Designing a minibinder against a fungal EthD domain protein

A proline sits in a helical stretch of this target's surface, its small nonpolar ring right beside an aspartate and close to other acidic side chains. The target is an EthD domain-containing protein from Sordariomycetes, and the binder is a 76-residue minibinder that meets it with two helices and the loop between them. All structures and outcomes here come from computation, with nothing measured at the bench.

Target sequence: MSDPSKGHVRIDHEFAHDYLSYDAGVTLQPCVKASCYFRRKPGVSFDHFTKHWASVHADLTVAAPPFAQYNVLRYVQHHTSPAAKARLAKMGQQVLDFDGCSTLWFRNWDDYEQFFTAPDFSELVADGDLFMDTSSVTVYAGHDMIAFGKGHPGIDTSDGIAQPNTAEG

Starting binder: MLSEREEKFKRFVQIVFSIYERFGGLSESQLAFELRMFAFYLKNPGSASELIESLGFSEKEREFAFYLLRELRARQ

This is the structural model for those sequences.
Amino acid sequence: MSDPSKGHVRIDHEFAHDYLSYDAGVTLQPCVKASCYFRRKPGVSFDHFTKHWASVHADLTVAAPPFAQYNVLRYVQHHTSPAAKARLAKMGQQVLDFDGCSTLWFRNWDDYEQFFTAPDFSELVADGDLFMDTSSVTVYAGHDMIAFGKGHPGIDTSDGIAQPNTAEG
Amino acid sequence: MLSEREEKFKRFVQIVFSIYERFGGLSESQLAFELRMFAFYLKNPGSASELIESLGFSEKEREFAFYLLRELRARQ
């Protein structure tokens, strides 16, 4: 049966990397990775949006009781810019209509659900409403399959994703 | 003695009420988010009034909980 609508169909492919071959299997990382995309609040400058997000909002997030209580393993802000978006568009790429993405990692789906339904999460929404369009929040969540690179984040900041800034002075 | 879920619901209402007071209201986008969470905690809308009355809210907190219930019902 070579009908991909009915299930997985193996093809005759010469694998360059044995760890990616059919027989190696698929290993999903156990941690839940959740990316929350949002747009800048109308009337807020991009400079304020970026700096408030990276400072006050980040501090409120890592200090919030549910952050520790539900074992957030890693929190990363993915910053873009008008210049970065212009570079992508100049290459002819379709660019996401968002201004920021916060990614969090949890041990499991229960921790994810409890964090985002915790009563104290409303304080983060209240701060968010000062600088981002909270109605624009769009979530993509799942588990990483590491095709190349370092493994998934652990329970502390030393998991290999938290690379020290290595710009030597 | 409240169940863990009832304690979380009570705390949720108290926190949102505190936000409401500090900001002089809730923006439409924050209200929409909070109503989704309010519905999540209620489970059964038909017994919502009895639940709210049973949780030992202050007068102001109870009024606010009923405000959220009215807003939730208005949007269905």

That proline is target P119, surrounded by K8, R11, F12 and I15 from the binder's first helix. The binder's second helix runs from target T134 and S135, past V125 and S122, to T117. Every substitution below is in the binder, and each design is built from and compared with the best design so far.

K8L/I19Y is predicted to bind much more weakly. In the starting binder, K8 hydrogen-bonds to target Y70 and Q114, while I19 rests against target S122, E123 and A126. Leucine cannot make those hydrogen bonds and tyrosine may be too large for its spot, but the model cannot place this variant reliably, so both explanations are inferences.

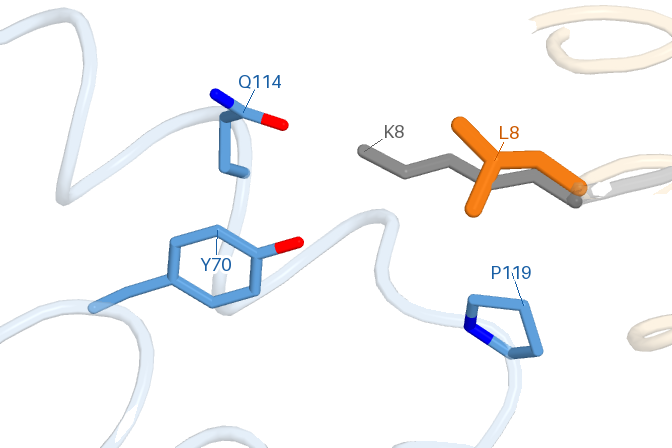
K8L overlaid on the earlier pose near target Y70, Q114 and P119, with the old side chain gray, the new one orange and target residues blue. The close-ups each come from a single predicted structure, whose polar contacts are dashed; some don't hold up in repeat predictions, and the text doesn't count them.

With Q30L, predicted affinity is higher. On the second helix, leucine keeps the glutamine's contacts with target V125 and A126 and adds D129, while binder F23 gains contact with target A126. A nonpolar side chain probably suits this valine and alanine patch better than an amide does. Q30L is carried forward.

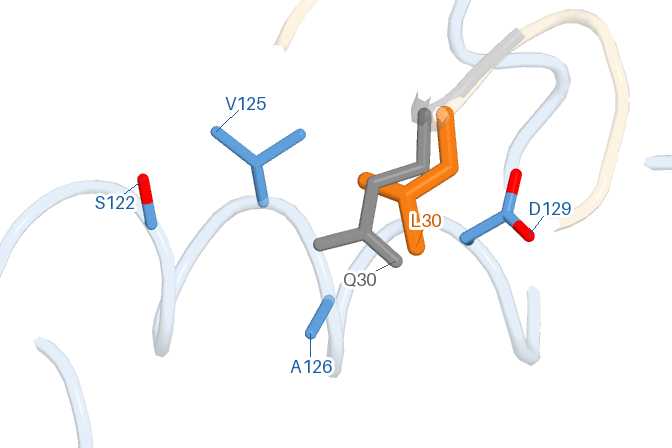
Q30L beside target S122, V125, A126 and D129.

R11F/F23Y/E34R has a large negative predicted effect. Phenylalanine at 11 still touches target P119 and D120 but cannot form the arginine's salt bridge to D120. Tyrosine at 23 only grazes target A126 and L130, and arginine at 34 keeps the hydrogen bond to target S122. Binder I15 and F33 also lose contacts, so the damage cannot be pinned on one substitution.

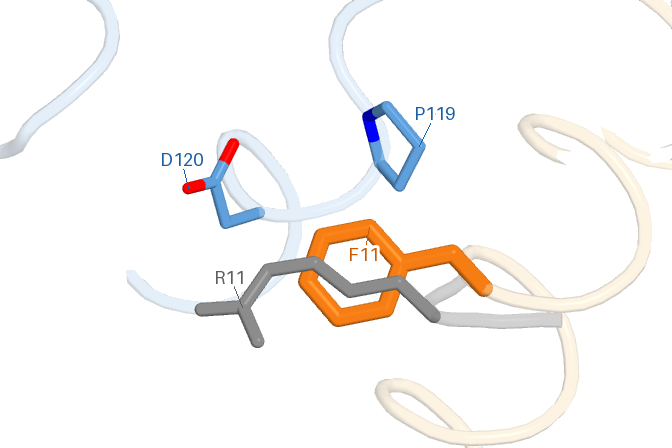
R11F with target P119 and D120.

S29G/F33M/M37T is predicted to strengthen binding. Glycine at the start of the second helix gives up hydrogen bonds to target D129 and T134, but the backbone of binder L30 gains one to T134. Position 33 keeps target V125 and trades F121 for T134 and V137. Position 37 stays on target T117, and binder F40 now reaches target E113. Smaller or more flexible side chains may let the helix settle better. All three substitutions are kept.

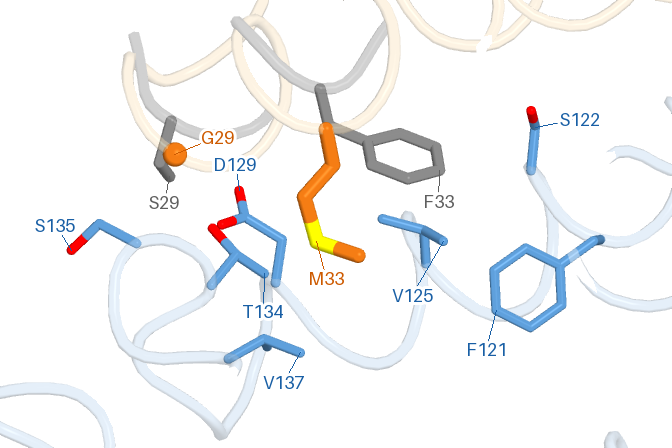
F33M and S29G among target F121, V125, D129, T134 and V137.

R11W/I19R/F40R is far less likely to bind, by the model. The original residues touch target P119 (from 11), S122, E123 and A126 (from 19), and E113 and T117 (from 40). The variant has no dependable bound structure to compare. Arginine can look attractive near glutamates, but here it may cost more in nonpolar packing than its charge returns.

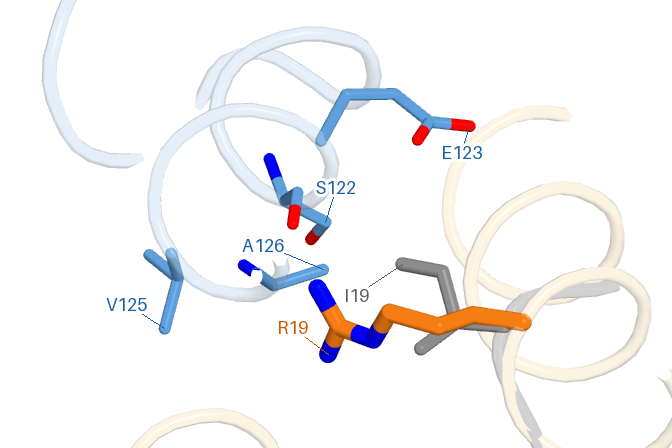
I19R superimposed on the earlier pose, with target S122, E123, V125 and A126.

T37M lowers predicted affinity sharply. This reverses one of the three substitutions just adopted, showing that threonine matters in this background. Both side chains touch target T117, but with methionine at 37, binder M33 loses target V137. The longer side chain plausibly disturbs the helix's fit one turn away.

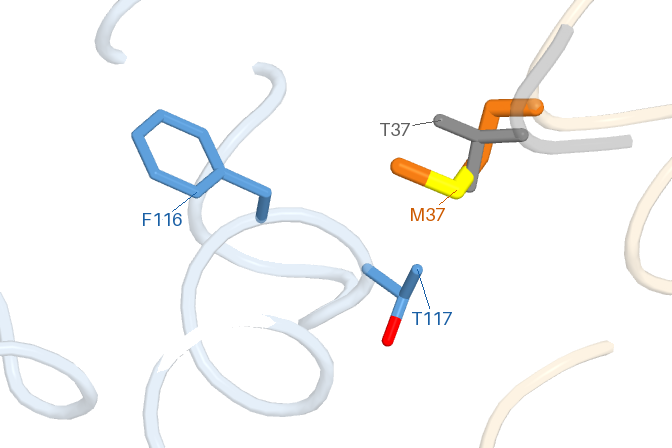
T37M next to target F116 and T117.

For V16L/R22S/F23M, the predicted effect is negative. Serine at 22 loses the salt bridge to target E123, and methionine at 23 only brushes target D129 and L130, where phenylalanine lay against A126 and L130. Position 16 goes from marginal contact to nothing consistent. The losses at 22 and 23 seem the likelier cause.

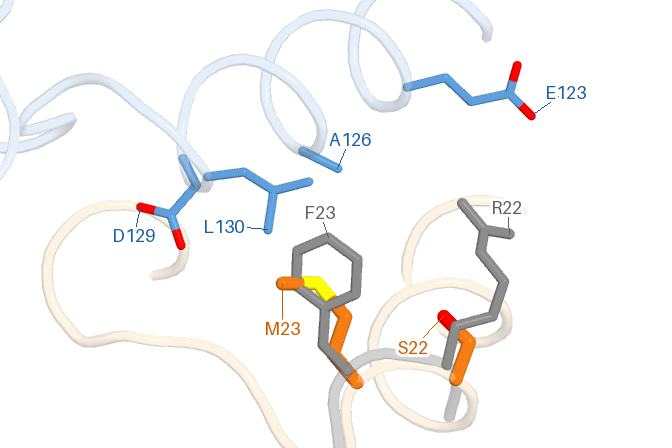
F23M and R22S near target E123, A126, D129 and L130.

F40I leaves predicted affinity about where it was. Isoleucine, late in the second helix, keeps target T117 and lets go of E113, while binder K8 slips off target P119. Neither lost contact appears to matter much here, and F40 stays.

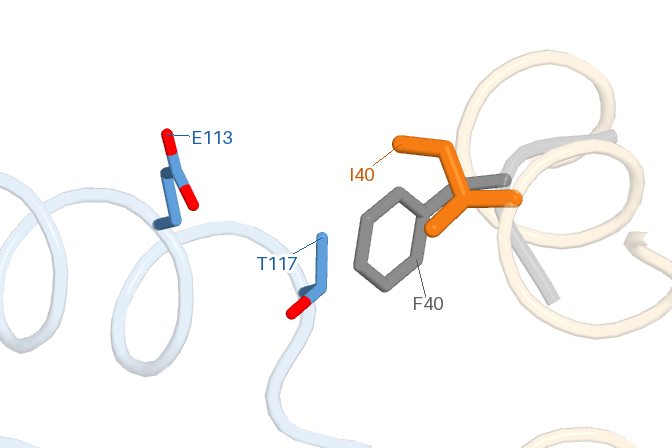
F40I with target E113 and T117.

F40W makes no appreciable difference to predicted binding. Tryptophan retains contact with target E113 and T117 and adds a hydrogen bond to E113. An extra hydrogen bond need not pay off, perhaps because both partners must give up water to form it. The substitution is not kept.

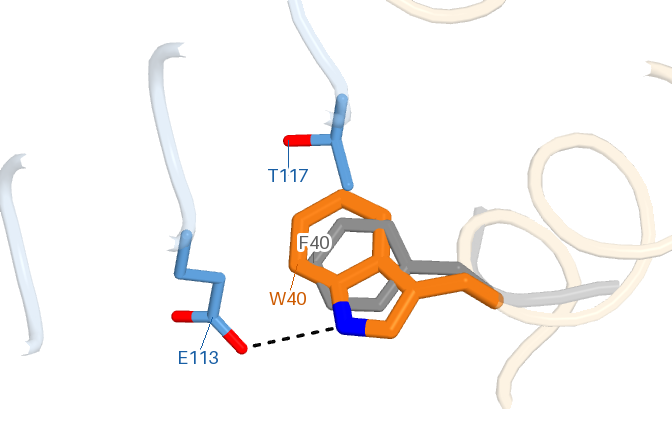
F40W alongside target E113 and T117.

R22K/S27N is predicted to weaken binding. In the binder's loop, asparagine preserves the serine's hydrogen bond to target D129. Lysine at 22 keeps the positive charge but fails to hold target E123, and binder I19 and L30 lose target E123 and A126, respectively. The salt bridge may depend on arginine's reach and broad guanidinium group.

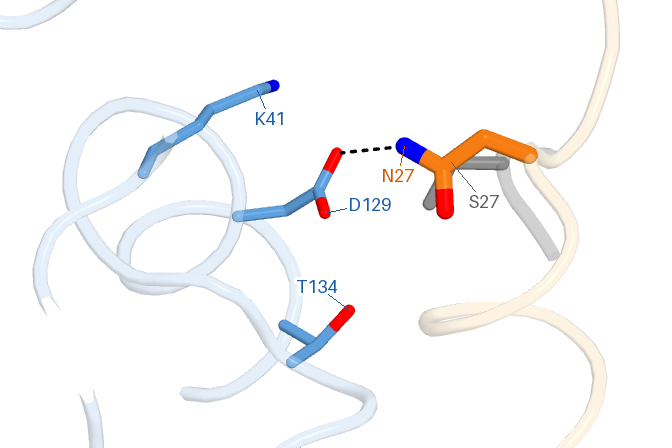
S27N near target K41, D129 and T134.

Predicted affinity is much lower for I15M/R22Y/M33G. In the best design so far, I15 touches target P119, D120 and E123, R22 pairs with target E123, and M33 covers target V125, T134 and V137. The model finds no convincing placement for the variant. Both helices are altered, and glycine removes a side chain and tends to destabilize a helix, so several causes are plausible.

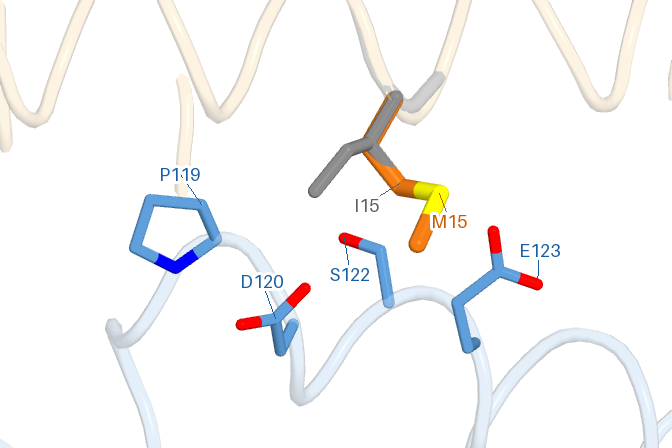
I15M laid over the earlier pose, with target P119, D120, S122 and E123.

K8Y/V16H is predicted to bind far more weakly. Tyrosine replaces the lysine that hydrogen-bonds to target Y70 and Q114, and histidine puts a bulkier polar ring where valine only skims target S122. The variant's bound arrangement is uncertain, so lost hydrogen bonds and disturbed packing within the binder are both just possibilities.

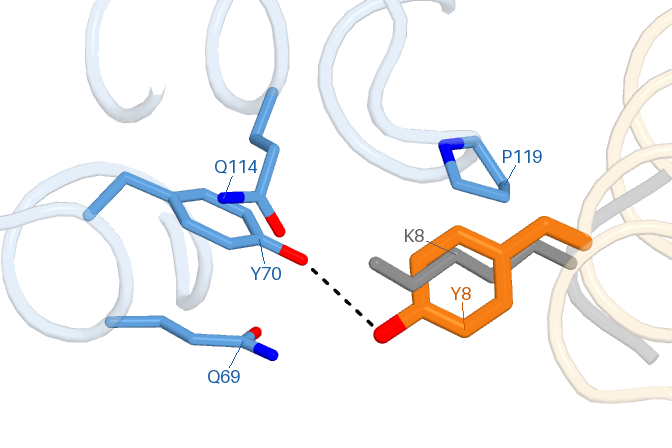
K8Y with target Q69, Y70, Q114 and P119.

By the model, R22F/L30F is less likely to bind. The salt bridge from 22 to target E123 disappears again. Phenylalanine at 30 keeps target V125, A126 and the backbone hydrogen bond to T134, but loses D129. Binder F23 also loses target A126, and binder M33 loses target T134, suggesting that the larger ring nudges its neighbors aside.

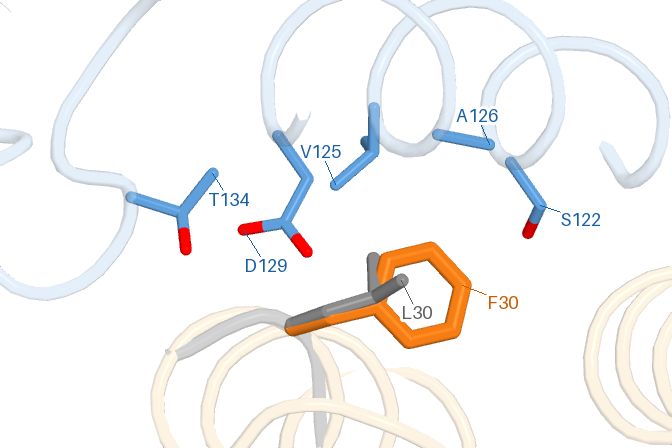
L30F among target S122, V125, A126, D129 and T134.

The predicted effect of F12Q/I15Q is strongly negative. Both original side chains lie against target P119, and with two glutamines the model no longer settles on a binding mode. Amides probably make a poor substitute for nonpolar cover over the proline ring.

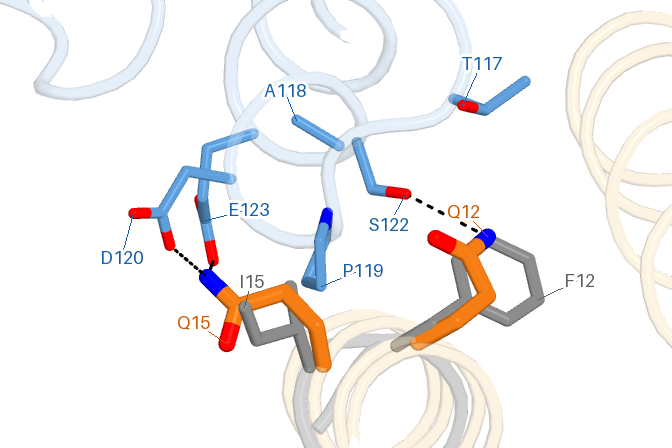
I15Q and F12Q near target P119, D120, S122 and E123.

F12I is predicted to weaken binding greatly. Isoleucine still touches target P119, binder I15 loses target D120, and binder E34 gains packing against target S122. These small shifts do not explain so large a drop. Isoleucine's branching next to the backbone may fit badly, and being nonpolar is evidently not enough here.

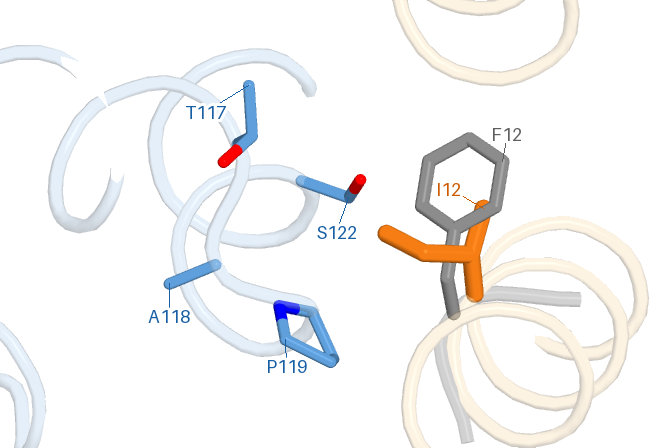
F12I beside target T117, A118, P119 and S122.

R22H/F23L gives lower predicted affinity. Neither new side chain stays in touch with the target, so the end of the first helix loses both its salt bridge to target E123 and its packing against A126 and L130. Both replacements may simply be too short.

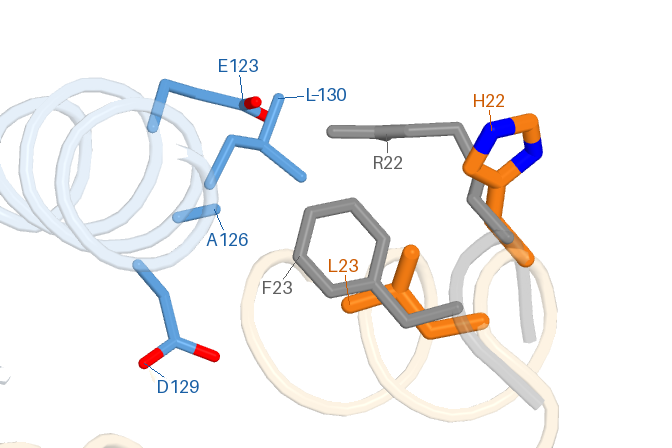
F23L and R22H with target E123, A126, D129 and L130.

F12L/E34L is predicted to bind about as tightly as the best design so far. Leucine at 12 keeps target P119, while leucine at 34 exchanges a hydrogen bond to target S122 for packing against S122 and V125. Position 12 may accept leucine more readily than isoleucine, or a gain at 34 may mask a loss. Neither substitution is adopted.

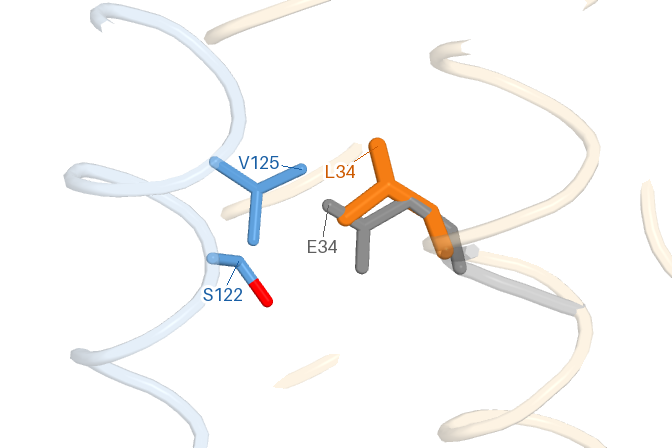
E34L next to target S122 and V125.

E34F/N44G is predicted to bind more tightly. Phenylalanine replaces the hydrogen bond to target S122 with packing across S122 and V125, although binder L30 loses target A126 and binder M33 loses target T134. Loop position 44 has no lasting target contact before or after. Adding a ring and removing a negative charge near an acidic surface is the likelier explanation, but a contribution from glycine cannot be excluded. Both are kept.

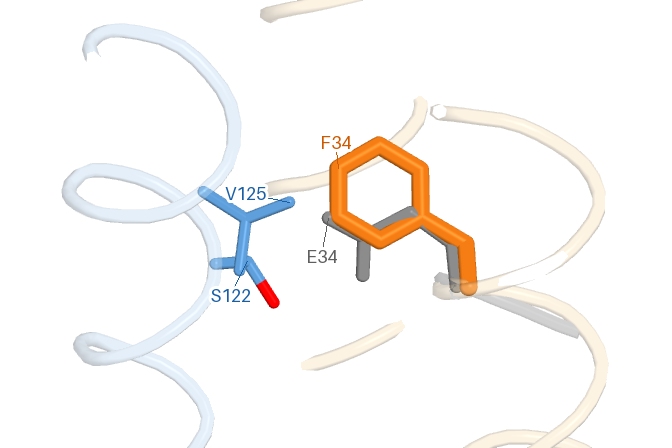
E34F with target S122 and V125.

The best design overall is therefore S29G/Q30L/F33M/E34F/M37T/N44G, with a confidently modelled interface and much higher predicted affinity than the start.

Final binder: MLSEREEKFKRFVQIVFSIYERFGGLSEGLLAMFLRTFAFYLKGPGSASELIESLGFSEKEREFAFYLLRELRARQ

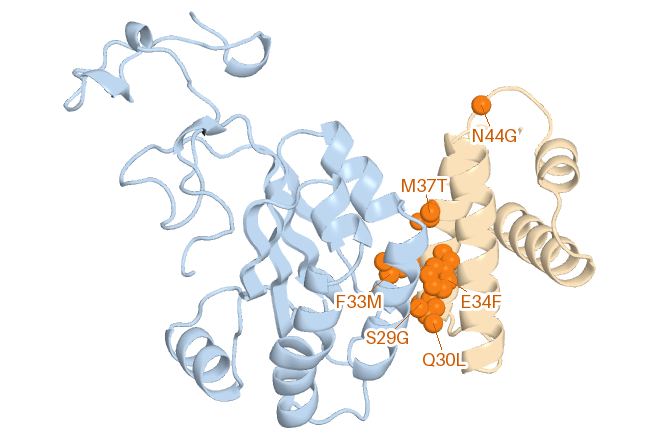
The final complex, with the target pale blue, the binder pale orange and side chains that differ from the start as orange spheres.

For this target, the predictions favor a nonpolar middle with polar partners around it. On the binder's first helix, that means F12 and I15 over target P119, with I19 and F23 continuing toward target A126 and L130. Around them, binder K8 hydrogen-bonds to target Y70 and Q114, and binder R11 and R22 pair with target D120 and E123. Every design that replaces R22 fares worse, although among these positions only 12 is tested alone. Binder S27 and Y41 supply further hydrogen bonds, to target D129 and the T117 backbone.

On the second helix, the predictions favor surrounding target V125 with nonpolar side chains: leucine at 30 and, on the evidence of combined substitutions, methionine at 33 and phenylalanine at 34. Facing target T117, they favor a compact threonine at 37, while position 40 accepts phenylalanine, isoleucine or tryptophan about equally. The clearest things to avoid are isoleucine at 12 and methionine at 37, followed by polar replacements for the pair at 12 and 15 and designs that give up the first helix's lysine and arginine contacts.